# Nanobody variants against uridylate kinase

The target is uridylate kinase from a Parcubacteria group bacterium.

Target sequence: MFYNRILLKLSGGLFSGEDGSGLNFSAIAKIADEIIAAKNSGIEITVVNGAGNIFRGRNRPPTFDRIAADQIGFMAGIPNSLALLEILNGNGVDTRLMSAFEIPGIARKFDPFKARKLLQEGKIIICAGGTGEAFFTHDTAAVLRALEIKADALFKATDVDGVYSEDPEVNPTAKRYDTLSYDEAIAKNLRILDQTAFTLAGENALPIVVFKWAPDSLSRVLKNPSLGTIIS

Starting nanobody, numbered sequentially from its first residue: QVQLQESGGGLVQPGGSLRLSCAASGSGVSMGIAGWYRQVPGKERELVATITRNGSTEFADSARGRFTISRGNAKNTVYLQMNNLKPEDTAVYYCWSFVRGDYISLTWGQGTQVTVSS

This is the structural model for those sequences.
Amino acid sequence: MFYNRILLKLSGGLFSGEDGSGLNFSAIAKIADEIIAAKNSGIEITVVNGAGNIFRGRNRPPTFDRIAADQIGFMAGIPNSLALLEILNGNGVDTRLMSAFEIPGIARKFDPFKARKLLQEGKIIICAGGTGEAFFTHDTAAVLRALEIKADALFKATDVDGVYSEDPEVNPTAKRYDTLSYDEAIAKNLRILDQTAFTLAGENALPIVVFKWAPDSLSRVLKNPSLGTIIS
Amino acid sequence: QVQLQESGGGLVQPGGSLRLSCAASGSGVSMGIAGWYRQVPGKERELVATITRNGSTEFADSARGRFTISRGNAKNTVYLQMNNLKPEDTAVYYCWSFVRGDYISLTWGQGTQVTVSS
Repeated sequence: MFYNRILLKLSGGLFSGEDGSGLNFSAIAKIADEIIAAKNSGIEITVVNGAGNIFRGRNRPPTFDRIAADQIGFMAGIPNSLALLEILNGNGVDTRLMSAFEIPGIARKFDPFKARKLLQEGKIIICAGGTGEAFFTHDTAAVLRALEIKADALFKATDVDGVYSEDPEVNPTAKRYDTLSYDEAIAKNLRILDQTAFTLAGENALPIVVFKWAPDSLSRVLKNPSLGTIIS
Repeated sequence: QVQLQESGGGLVQPGGSLRLSCAASGSGVSMGIAGWYRQVPGKERELVATITRNGSTEFADSARGRFTISRGNAKNTVYLQMNNLKPEDTAVYYCWSFVRGDYISLTWGQGTQVTVSS
């Protein structure tokens, strides 16, 4: 096993399945199945999910204050987190929800020391509410939480099977990297995360594994990370 | 507790210069990636400049060529040198950093006012 503890970043779009928006509980059950399979392989897992199935910042009215829009985005991820929490616990996998904001009756505020203890006890942690600060993305939140729990790597589930030298839909001769250094990614403008998230990870030597989300993909990439791109 | 403190704001004539400072306080802390945002009245907040721990920089188009960002890692301080200031640079300037101590935390300053008046 290459990894003992990971943080899994899931886009909000995965939660809508084929519906294109909203909550698709059949799709969320499939997400849970992937997480359960990985958990049963003996690794500690923390999850951060996005909100794009409910709210996409690019679709905001242009008159929206940026702080308000970002707050909507962080709050919009919580329904996804709650749905996943319920499904995982309903399958008998002890899962706990923490949030950047305390939500009385729903989620305690994220505490890195308590999170590490719960992970060591075999619990799954879902981290909601982004960073709690405007101007930082869910990807930045995922990197921060991964560093706080001392994860071995951040696994970013995407629509493509890794990082390419250029857009493969525009140039079919583009090559996928098996490995990519932070320095080379920056020099070539190969943005897989926003600049802040990417730099935070690099400055703190957090490996990122970018992989395509598909049935059984998480279990496979955990055993063979070159099925995606390893950035380190 | 880690805190960021801005200084160096004030009133300046068009074409003038100001140097903003942002210092991290706290025992055993170091600044990682850091940057400056500004809130121009009536507009969205915007990123002005960022600087990595090793000194690599990026700038918003509005600041490129007129502003420079630097850091003194021994002093846990980041500087924004603003030259050829224009009335549209009037804003509250906020620094931020991911500060490493016992663990990494995202820290903001309280902001410093820059006013460019004719």

No binding was measured for anything described here; the structures and the effects of every mutation are computed predictions.

## Histidine at Phe98, threonine at Ile104

The first variant carried histidine in place of Phe98 and threonine in place of Ile104, both in CDR3. In the starting model, Phe98 lay against Phe136, Leu144 and Leu200 of the target, while Ile104 contacted Leu147 and Asn204. Computed binding went down sharply, and the parent sequence stayed as it was. The model no longer placed the nanobody with confidence, so no new contacts could be read. Both new side chains are more polar than the old ones, which probably suits the target's leucines poorly, though the two effects cannot be separated.

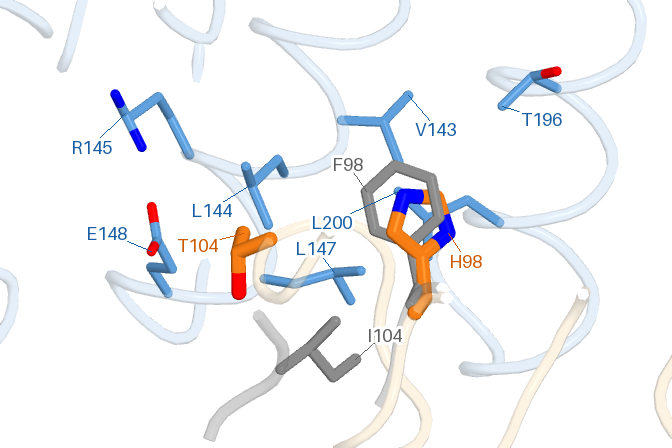
Phe98 to histidine and Ile104 to threonine, laid onto the earlier design's pose, with old side chains gray, new ones orange and target residues, including Leu144, Leu147 and Leu200, blue. Only one of the repeated predictions is pictured each time, with dashes for its possible hydrogen bonds; only those that persist from model to model count as bonds in the text.

## Histidine at Glu58, tyrosine at Phe98

Here histidine took the place of Glu58 in CDR2, and tyrosine that of Phe98. Glu58 had rested against the target's Gln195; Phe98 sat among Phe136, Leu144 and Leu200. The pair was predicted to bind far worse and was not kept. Again the docked position became uncertain. Tyrosine keeps the aromatic ring but adds a hydroxyl, which may be unwelcome beside nonpolar side chains. The histidine could equally have contributed.

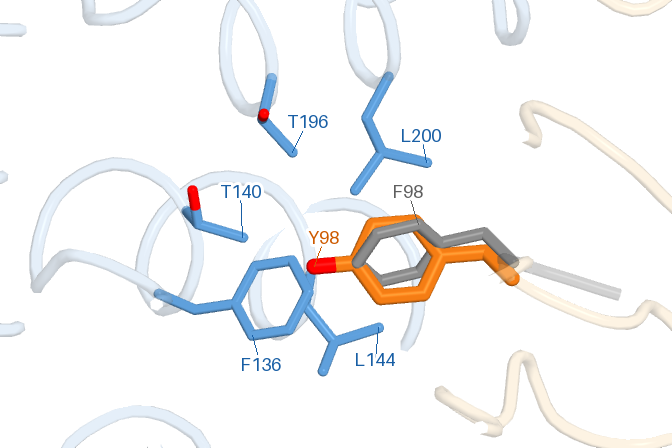
Phe98 to tyrosine, with target residues Phe136, Thr140, Leu144, Thr196 and Leu200.

## Asparagine at Arg100, serine at Ile104

This variant had asparagine in place of Arg100 and serine in place of Ile104. Arg100 had hydrogen-bonded to Asn204 on a target helix, close to where Ile104 made its contacts with Leu147 and Asn204. The double change was expected to reduce affinity greatly, and the parent sequence was retained. No reliable set of contacts replaced the old one. Serine is small and polar, so lost nonpolar contact with Leu147 is a plausible cause; the shorter, uncharged asparagine may also have mattered.

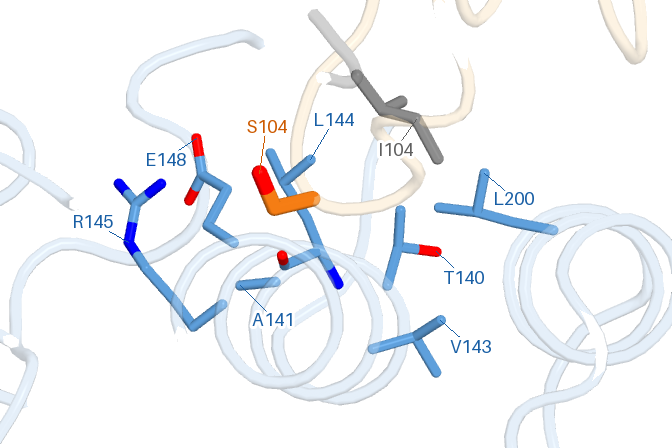
Ile104 to serine, laid onto the earlier design's pose, with target residues including Leu144 and Leu200.

## Tyrosine at Leu106

Tyrosine replaced Leu106, a CDR3 residue that contacted Glu133 and Phe136 in a loop of the target. Predicted binding was much reduced by this single mutation, which was dropped. The modelled complex lost its well-defined arrangement. Tyrosine is larger and more polar than leucine, and the likeliest reading is that the space beside Phe136 does not readily take the extra bulk.

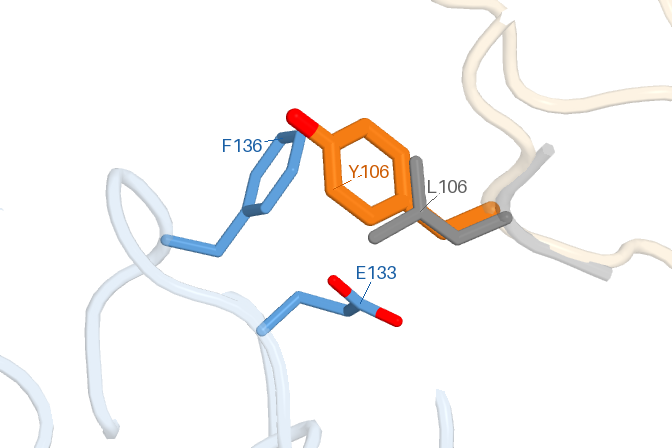
Leu106 to tyrosine, laid onto the earlier design's pose, with target residues Glu133 and Phe136.

## Tryptophan at Thr50, arginine at Leu106

Two mutations came together: tryptophan in place of Thr50 in CDR2, and arginine in place of Leu106. Thr50 had no lasting contact with the target, whereas Leu106 touched Glu133 and Phe136. Computed binding fell heavily, leaving the parent sequence unchanged. The pose was too uncertain to show what the new residues did. Arginine could in principle attract the negatively charged Glu133, but any such benefit did not rescue the variant. Replacing a nonpolar side chain with a charged one may have cost more, and the bulky tryptophan may share the blame.

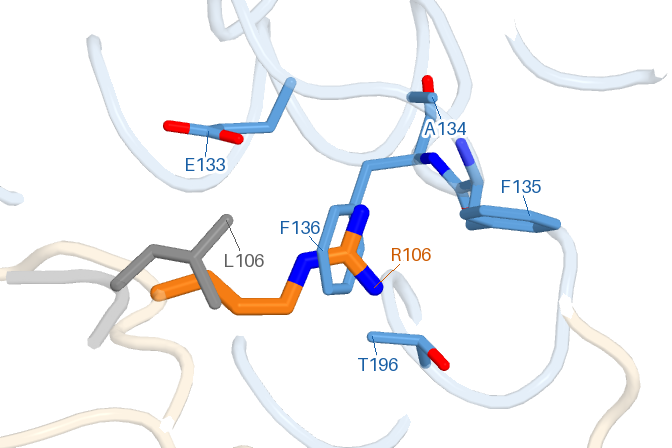
Leu106 to arginine, laid onto the earlier design's pose, with target residues including Glu133 and Phe136.

## Leucine at Thr52

Leucine was introduced in place of Thr52, a CDR2 residue resting on Thr199 of a target helix. This variant, too, was predicted to bind far worse, and Thr52 remained. The model gave no trustworthy view of leucine's contacts. Leucine is bulkier than threonine and lacks its hydroxyl; the added size is a reasonable suspect at this close approach to the helix.

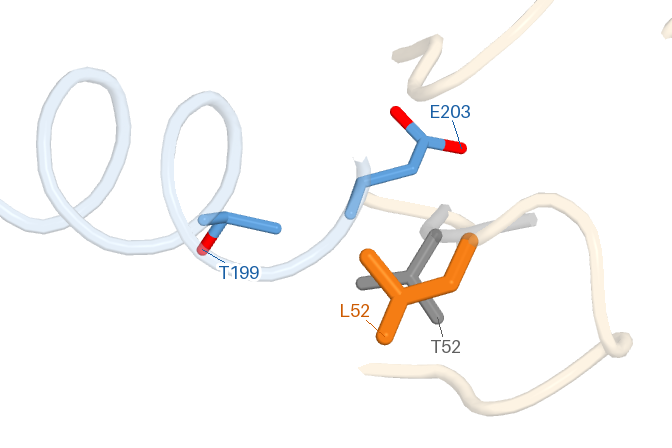
Thr52 to leucine, with target residues Thr199 and Glu203.

## Valine at Thr50, tyrosine at Ile104

Valine in place of Thr50 was combined with tyrosine in place of Ile104. The former position made no steady contact with the target; the latter touched Leu147 and Asn204. A large loss of affinity was predicted, and neither mutation was carried forward. Confidence in the docked arrangement disappeared. Since valine is close to threonine in size, the larger, more polar tyrosine is the stronger suspect, but the pairing leaves this unproven.

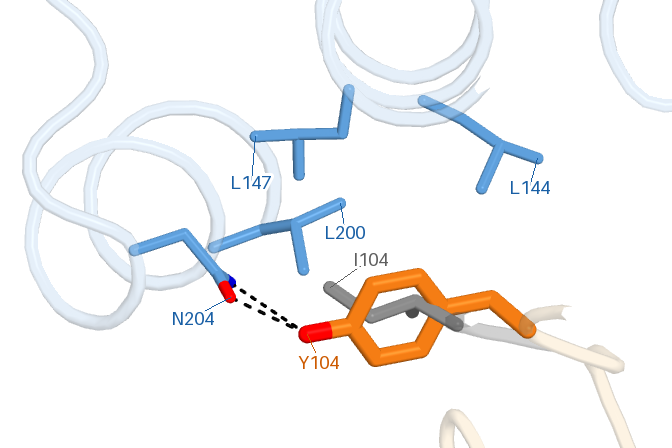
Ile104 to tyrosine, with target residues Leu144, Leu147, Leu200 and Asn204.

## Tyrosine at Arg53

Tyrosine stood in place of Arg53 in CDR2. The arginine had contacted the target's Glu203, with its backbone also hydrogen-bonded to that residue. The mutation was expected to reduce affinity strongly, so the arginine stayed. No dependable contacts could be assigned to the tyrosine. It lacks the positive charge that complements Glu203, which offers a simple explanation.

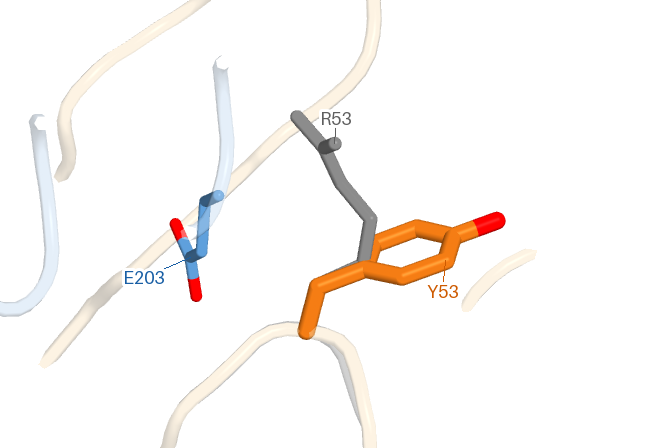
Arg53 to tyrosine, laid onto the earlier design's pose, with target residue Glu203.

## Methionine at Ile104

Methionine replaced Ile104 on its own, at the position facing Leu147 and Asn204. Predicted binding was again much poorer, and isoleucine was retained. The model could not settle on a clear pose. Methionine is also nonpolar, so polarity alone cannot account for the sensitivity of this site. Side-chain shape may matter, but the contacts do not establish that.

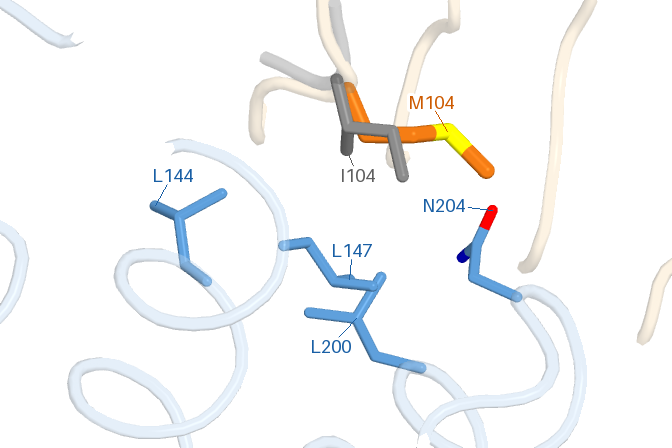
Ile104 to methionine, laid onto the earlier design's pose, with target residues Leu144, Leu147, Leu200 and Asn204.

## Histidine at Thr50

Histidine was placed at Thr50, where the original side chain had no steady contact with the target. Computed binding went down, plainly but less severely than in the variants before it, and the parent sequence was kept. Histidine's own contacts could not be determined with confidence. It is larger than threonine, yet with no original contact to lose, the interface offers no clear explanation.

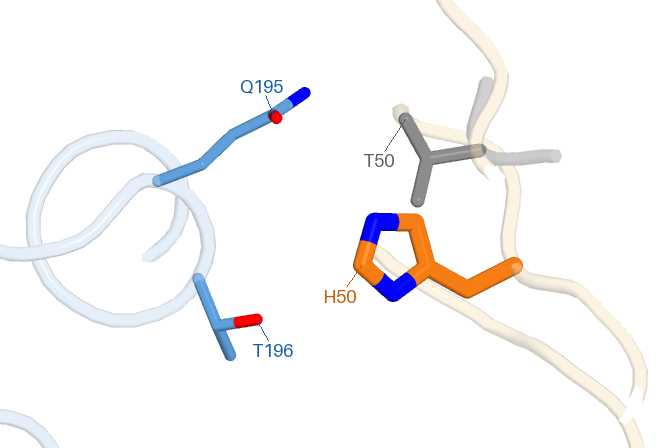
Thr50 to histidine, with target residues Gln195 and Thr196.

## Tyrosine at Ile33

Tyrosine took the place of Ile33 in CDR1. The isoleucine had lain against Thr196 and Thr199 on a target helix, and its backbone hydrogen-bonded to Glu203. Predicted binding was improved, and Tyr33 became part of the parent sequence. The same contacts and backbone hydrogen bond were present afterward. Tyrosine's larger aromatic surface may simply cover the two threonines better.

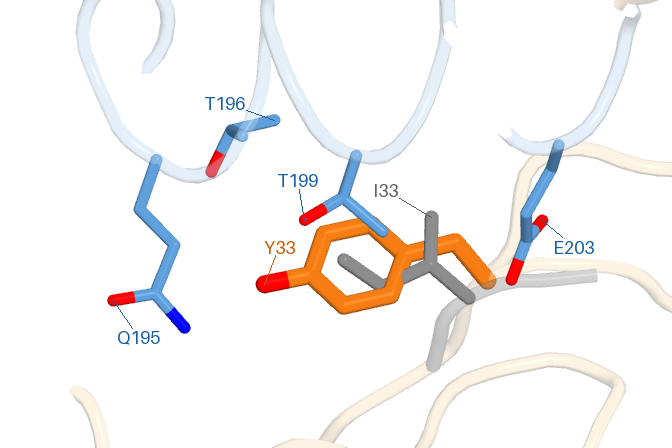
Ile33 to tyrosine, with target residues Gln195, Thr196, Thr199 and Glu203.

## Valine at Tyr33

Valine was substituted for the new Tyr33, which touched Thr196 and Thr199 while its backbone bonded to Glu203. The variant was predicted to bind much worse, and tyrosine stayed. Its pose was no longer well defined. Valine is smaller than either tyrosine or the original isoleucine, so a loss of covering surface is the likely reason.

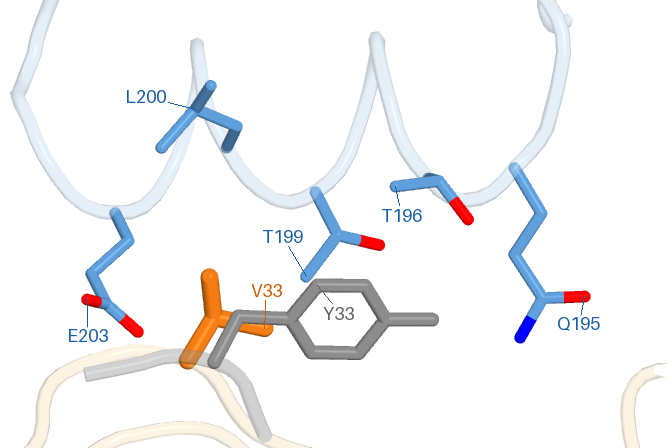
Tyr33 to valine, with target residues including Thr196, Thr199 and Glu203.

## Histidine at Tyr33

Next came histidine in place of Tyr33, against the same two threonines and Glu203. This mutation, too, was expected to reduce affinity greatly and was set aside. The modelled interface became unreliable. Histidine is aromatic but smaller and more polar than tyrosine, suggesting that a ring alone is not enough here.

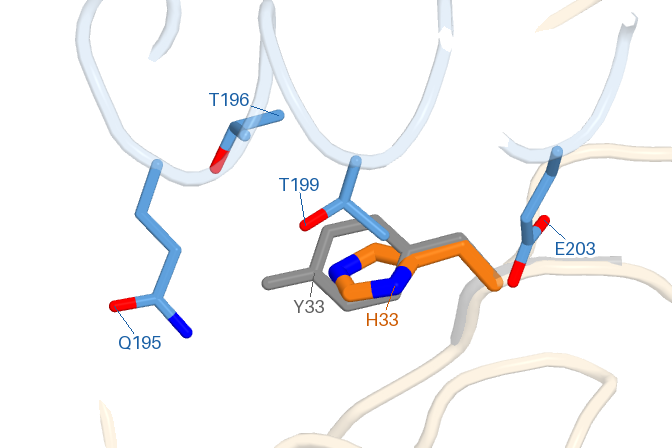
Tyr33 to histidine, laid onto the earlier design's pose, with target residues Gln195, Thr196, Thr199 and Glu203.

## Alanine at Thr52, leucine at Glu58

This variant joined alanine in place of Thr52 with leucine in place of Glu58, both in CDR2. Thr52 rested on Thr199; Glu58 now made only a light contact with Gln195. Computed binding went up, and both mutations were carried forward. Ala52 touched Thr199 and Glu203 only lightly, and Leu58 likewise grazed Gln195. These slight contacts do not explain the gain, nor do they show which mutation produced it.

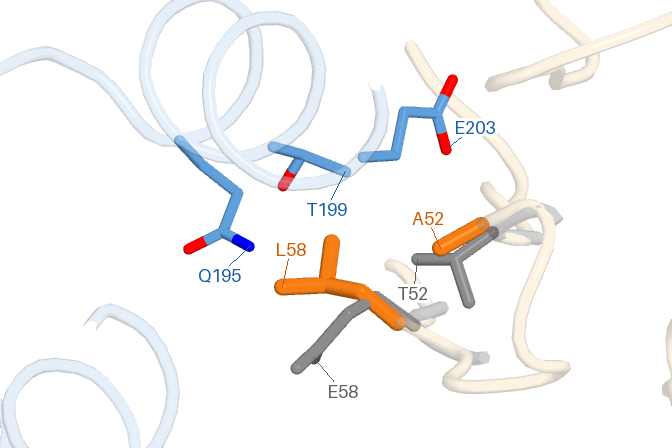
Thr52 to alanine and Glu58 to leucine, with target residues Gln195, Thr199 and Glu203.

## Arginine at Tyr33, threonine at Ala52

Arginine replaced Tyr33 while threonine returned in place of Ala52. Tyr33 covered Thr196 and Thr199, with its backbone bonded to Glu203; Ala52 made slight contact with Thr199 and Glu203. Together the changes were predicted to weaken binding severely, so Tyr33 and Ala52 were retained. No firm pose emerged. Trading an aromatic side chain for a charged one may have harmed the contact with the threonines, though the change at position 52 clouds the reading.

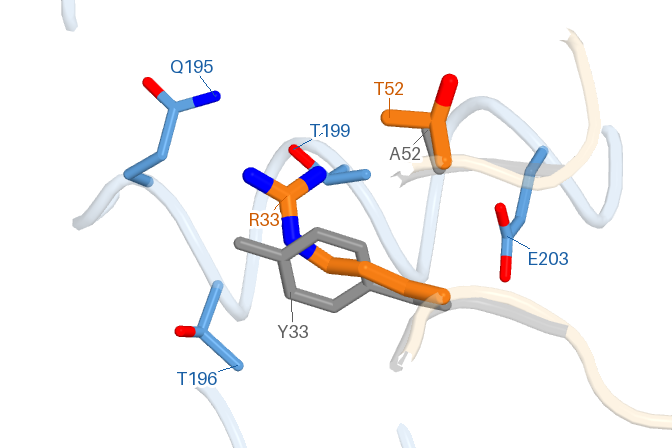
Tyr33 to arginine and Ala52 to threonine, laid onto the earlier design's pose, with target residues including Thr196, Thr199 and Glu203.

## Threonine at Tyr103

Threonine was put in place of Tyr103 in CDR3, which in the current model leaned on Pro112 of a target helix. The mutation was expected to enhance affinity, and it joined the parent sequence. Thr103 still contacted Pro112. The smaller side chain evidently sufficed for that contact in the model, but the contacts do not reveal why binding should improve.

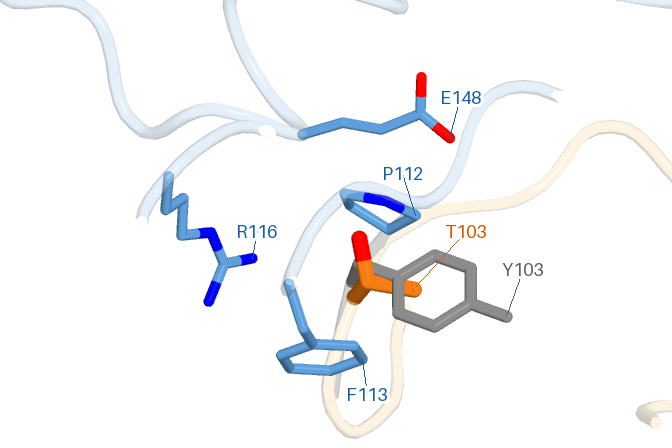
Tyr103 to threonine, with target residues Pro112, Phe113, Arg116 and Glu148.

## Glutamate at Asp102

Glutamate replaced Asp102, a CDR3 residue in slight contact with Phe113 and Arg116 on the target. Predicted binding was essentially unchanged, and aspartate was kept. Glutamate made a fuller contact with Phe113, while the light one with Arg116 was no longer seen. The two shifts may have offset each other, since glutamate has the same charge and only a slightly longer side chain.

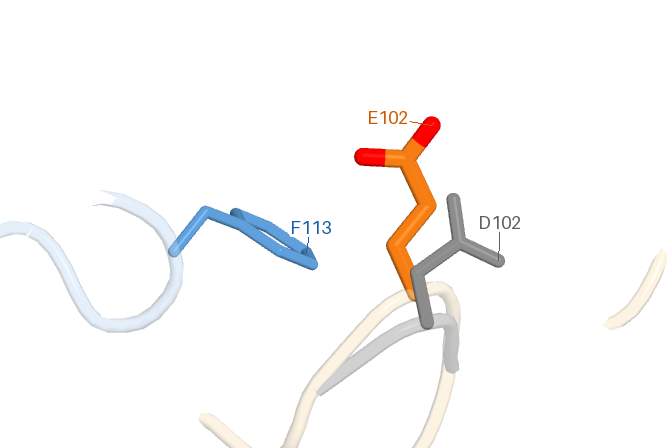
Asp102 to glutamate, with target residue Phe113.

## The final design

The best design carried Tyr33, Ala52, Leu58 and Thr103, and its predicted binding was far better than that of the starting nanobody.

Final nanobody sequence: QVQLQESGGGLVQPGGSLRLSCAASGSGVSMGYAGWYRQVPGKERELVATIARNGSTLFADSARGRFTISRGNAKNTVYLQMNNLKPEDTAVYYCWSFVRGDTISLTWGQGTQVTVSS

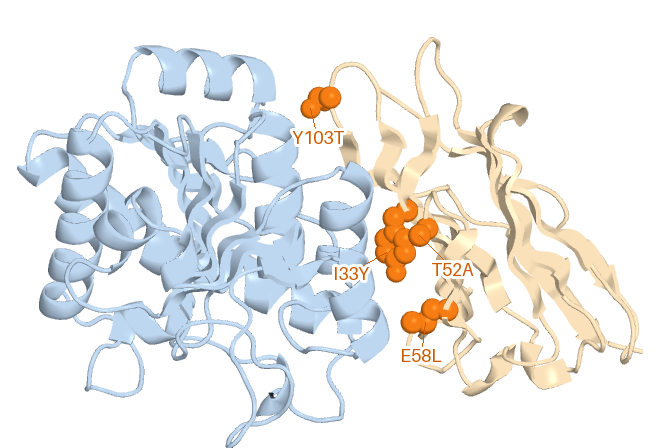
The whole final complex, with the target pale blue, the binder pale orange and the side chains that differ from the start shown as orange spheres.

## What this target wants from a binder

The predictions favor a nonpolar CDR3 core. Phe98 sits among Phe136, Leu144 and Leu200, Ile104 meets Leu144 and Leu147, and Leu106 lies against Phe136 beside Glu133. Ile104 and Leu106 each failed to tolerate a single replacement, even methionine for Ile104. The case for Phe98 is less certain, because both of its replacements came with other mutations. Trp96 and Trp108 add aromatic contacts to Phe136, but were never varied.

Against the helix bearing Thr196 and Thr199, position 33 favors a large aromatic side chain: tyrosine outperformed isoleucine, while valine and histidine were strongly disfavored. Arginine fared badly too, though not in isolation. Nearby, Arg53 suits the acidic Glu203, and losing its charge is best avoided. Glu44 pairs with the target's Arg60 and is worth preserving, although it was not tested.

At position 52, leucine looks too bulky, while alanine was accepted alongside Leu58; their separate contributions remain unknown. Thr50 is best left alone, as histidine there was unfavorable even without an original contact to disrupt. Arg100 hydrogen-bonds to Asn204, but its importance was never isolated. At the edge near Pro112 and Phe113, the predictions favor a small threonine at 103 and are indifferent between aspartate and glutamate at 102.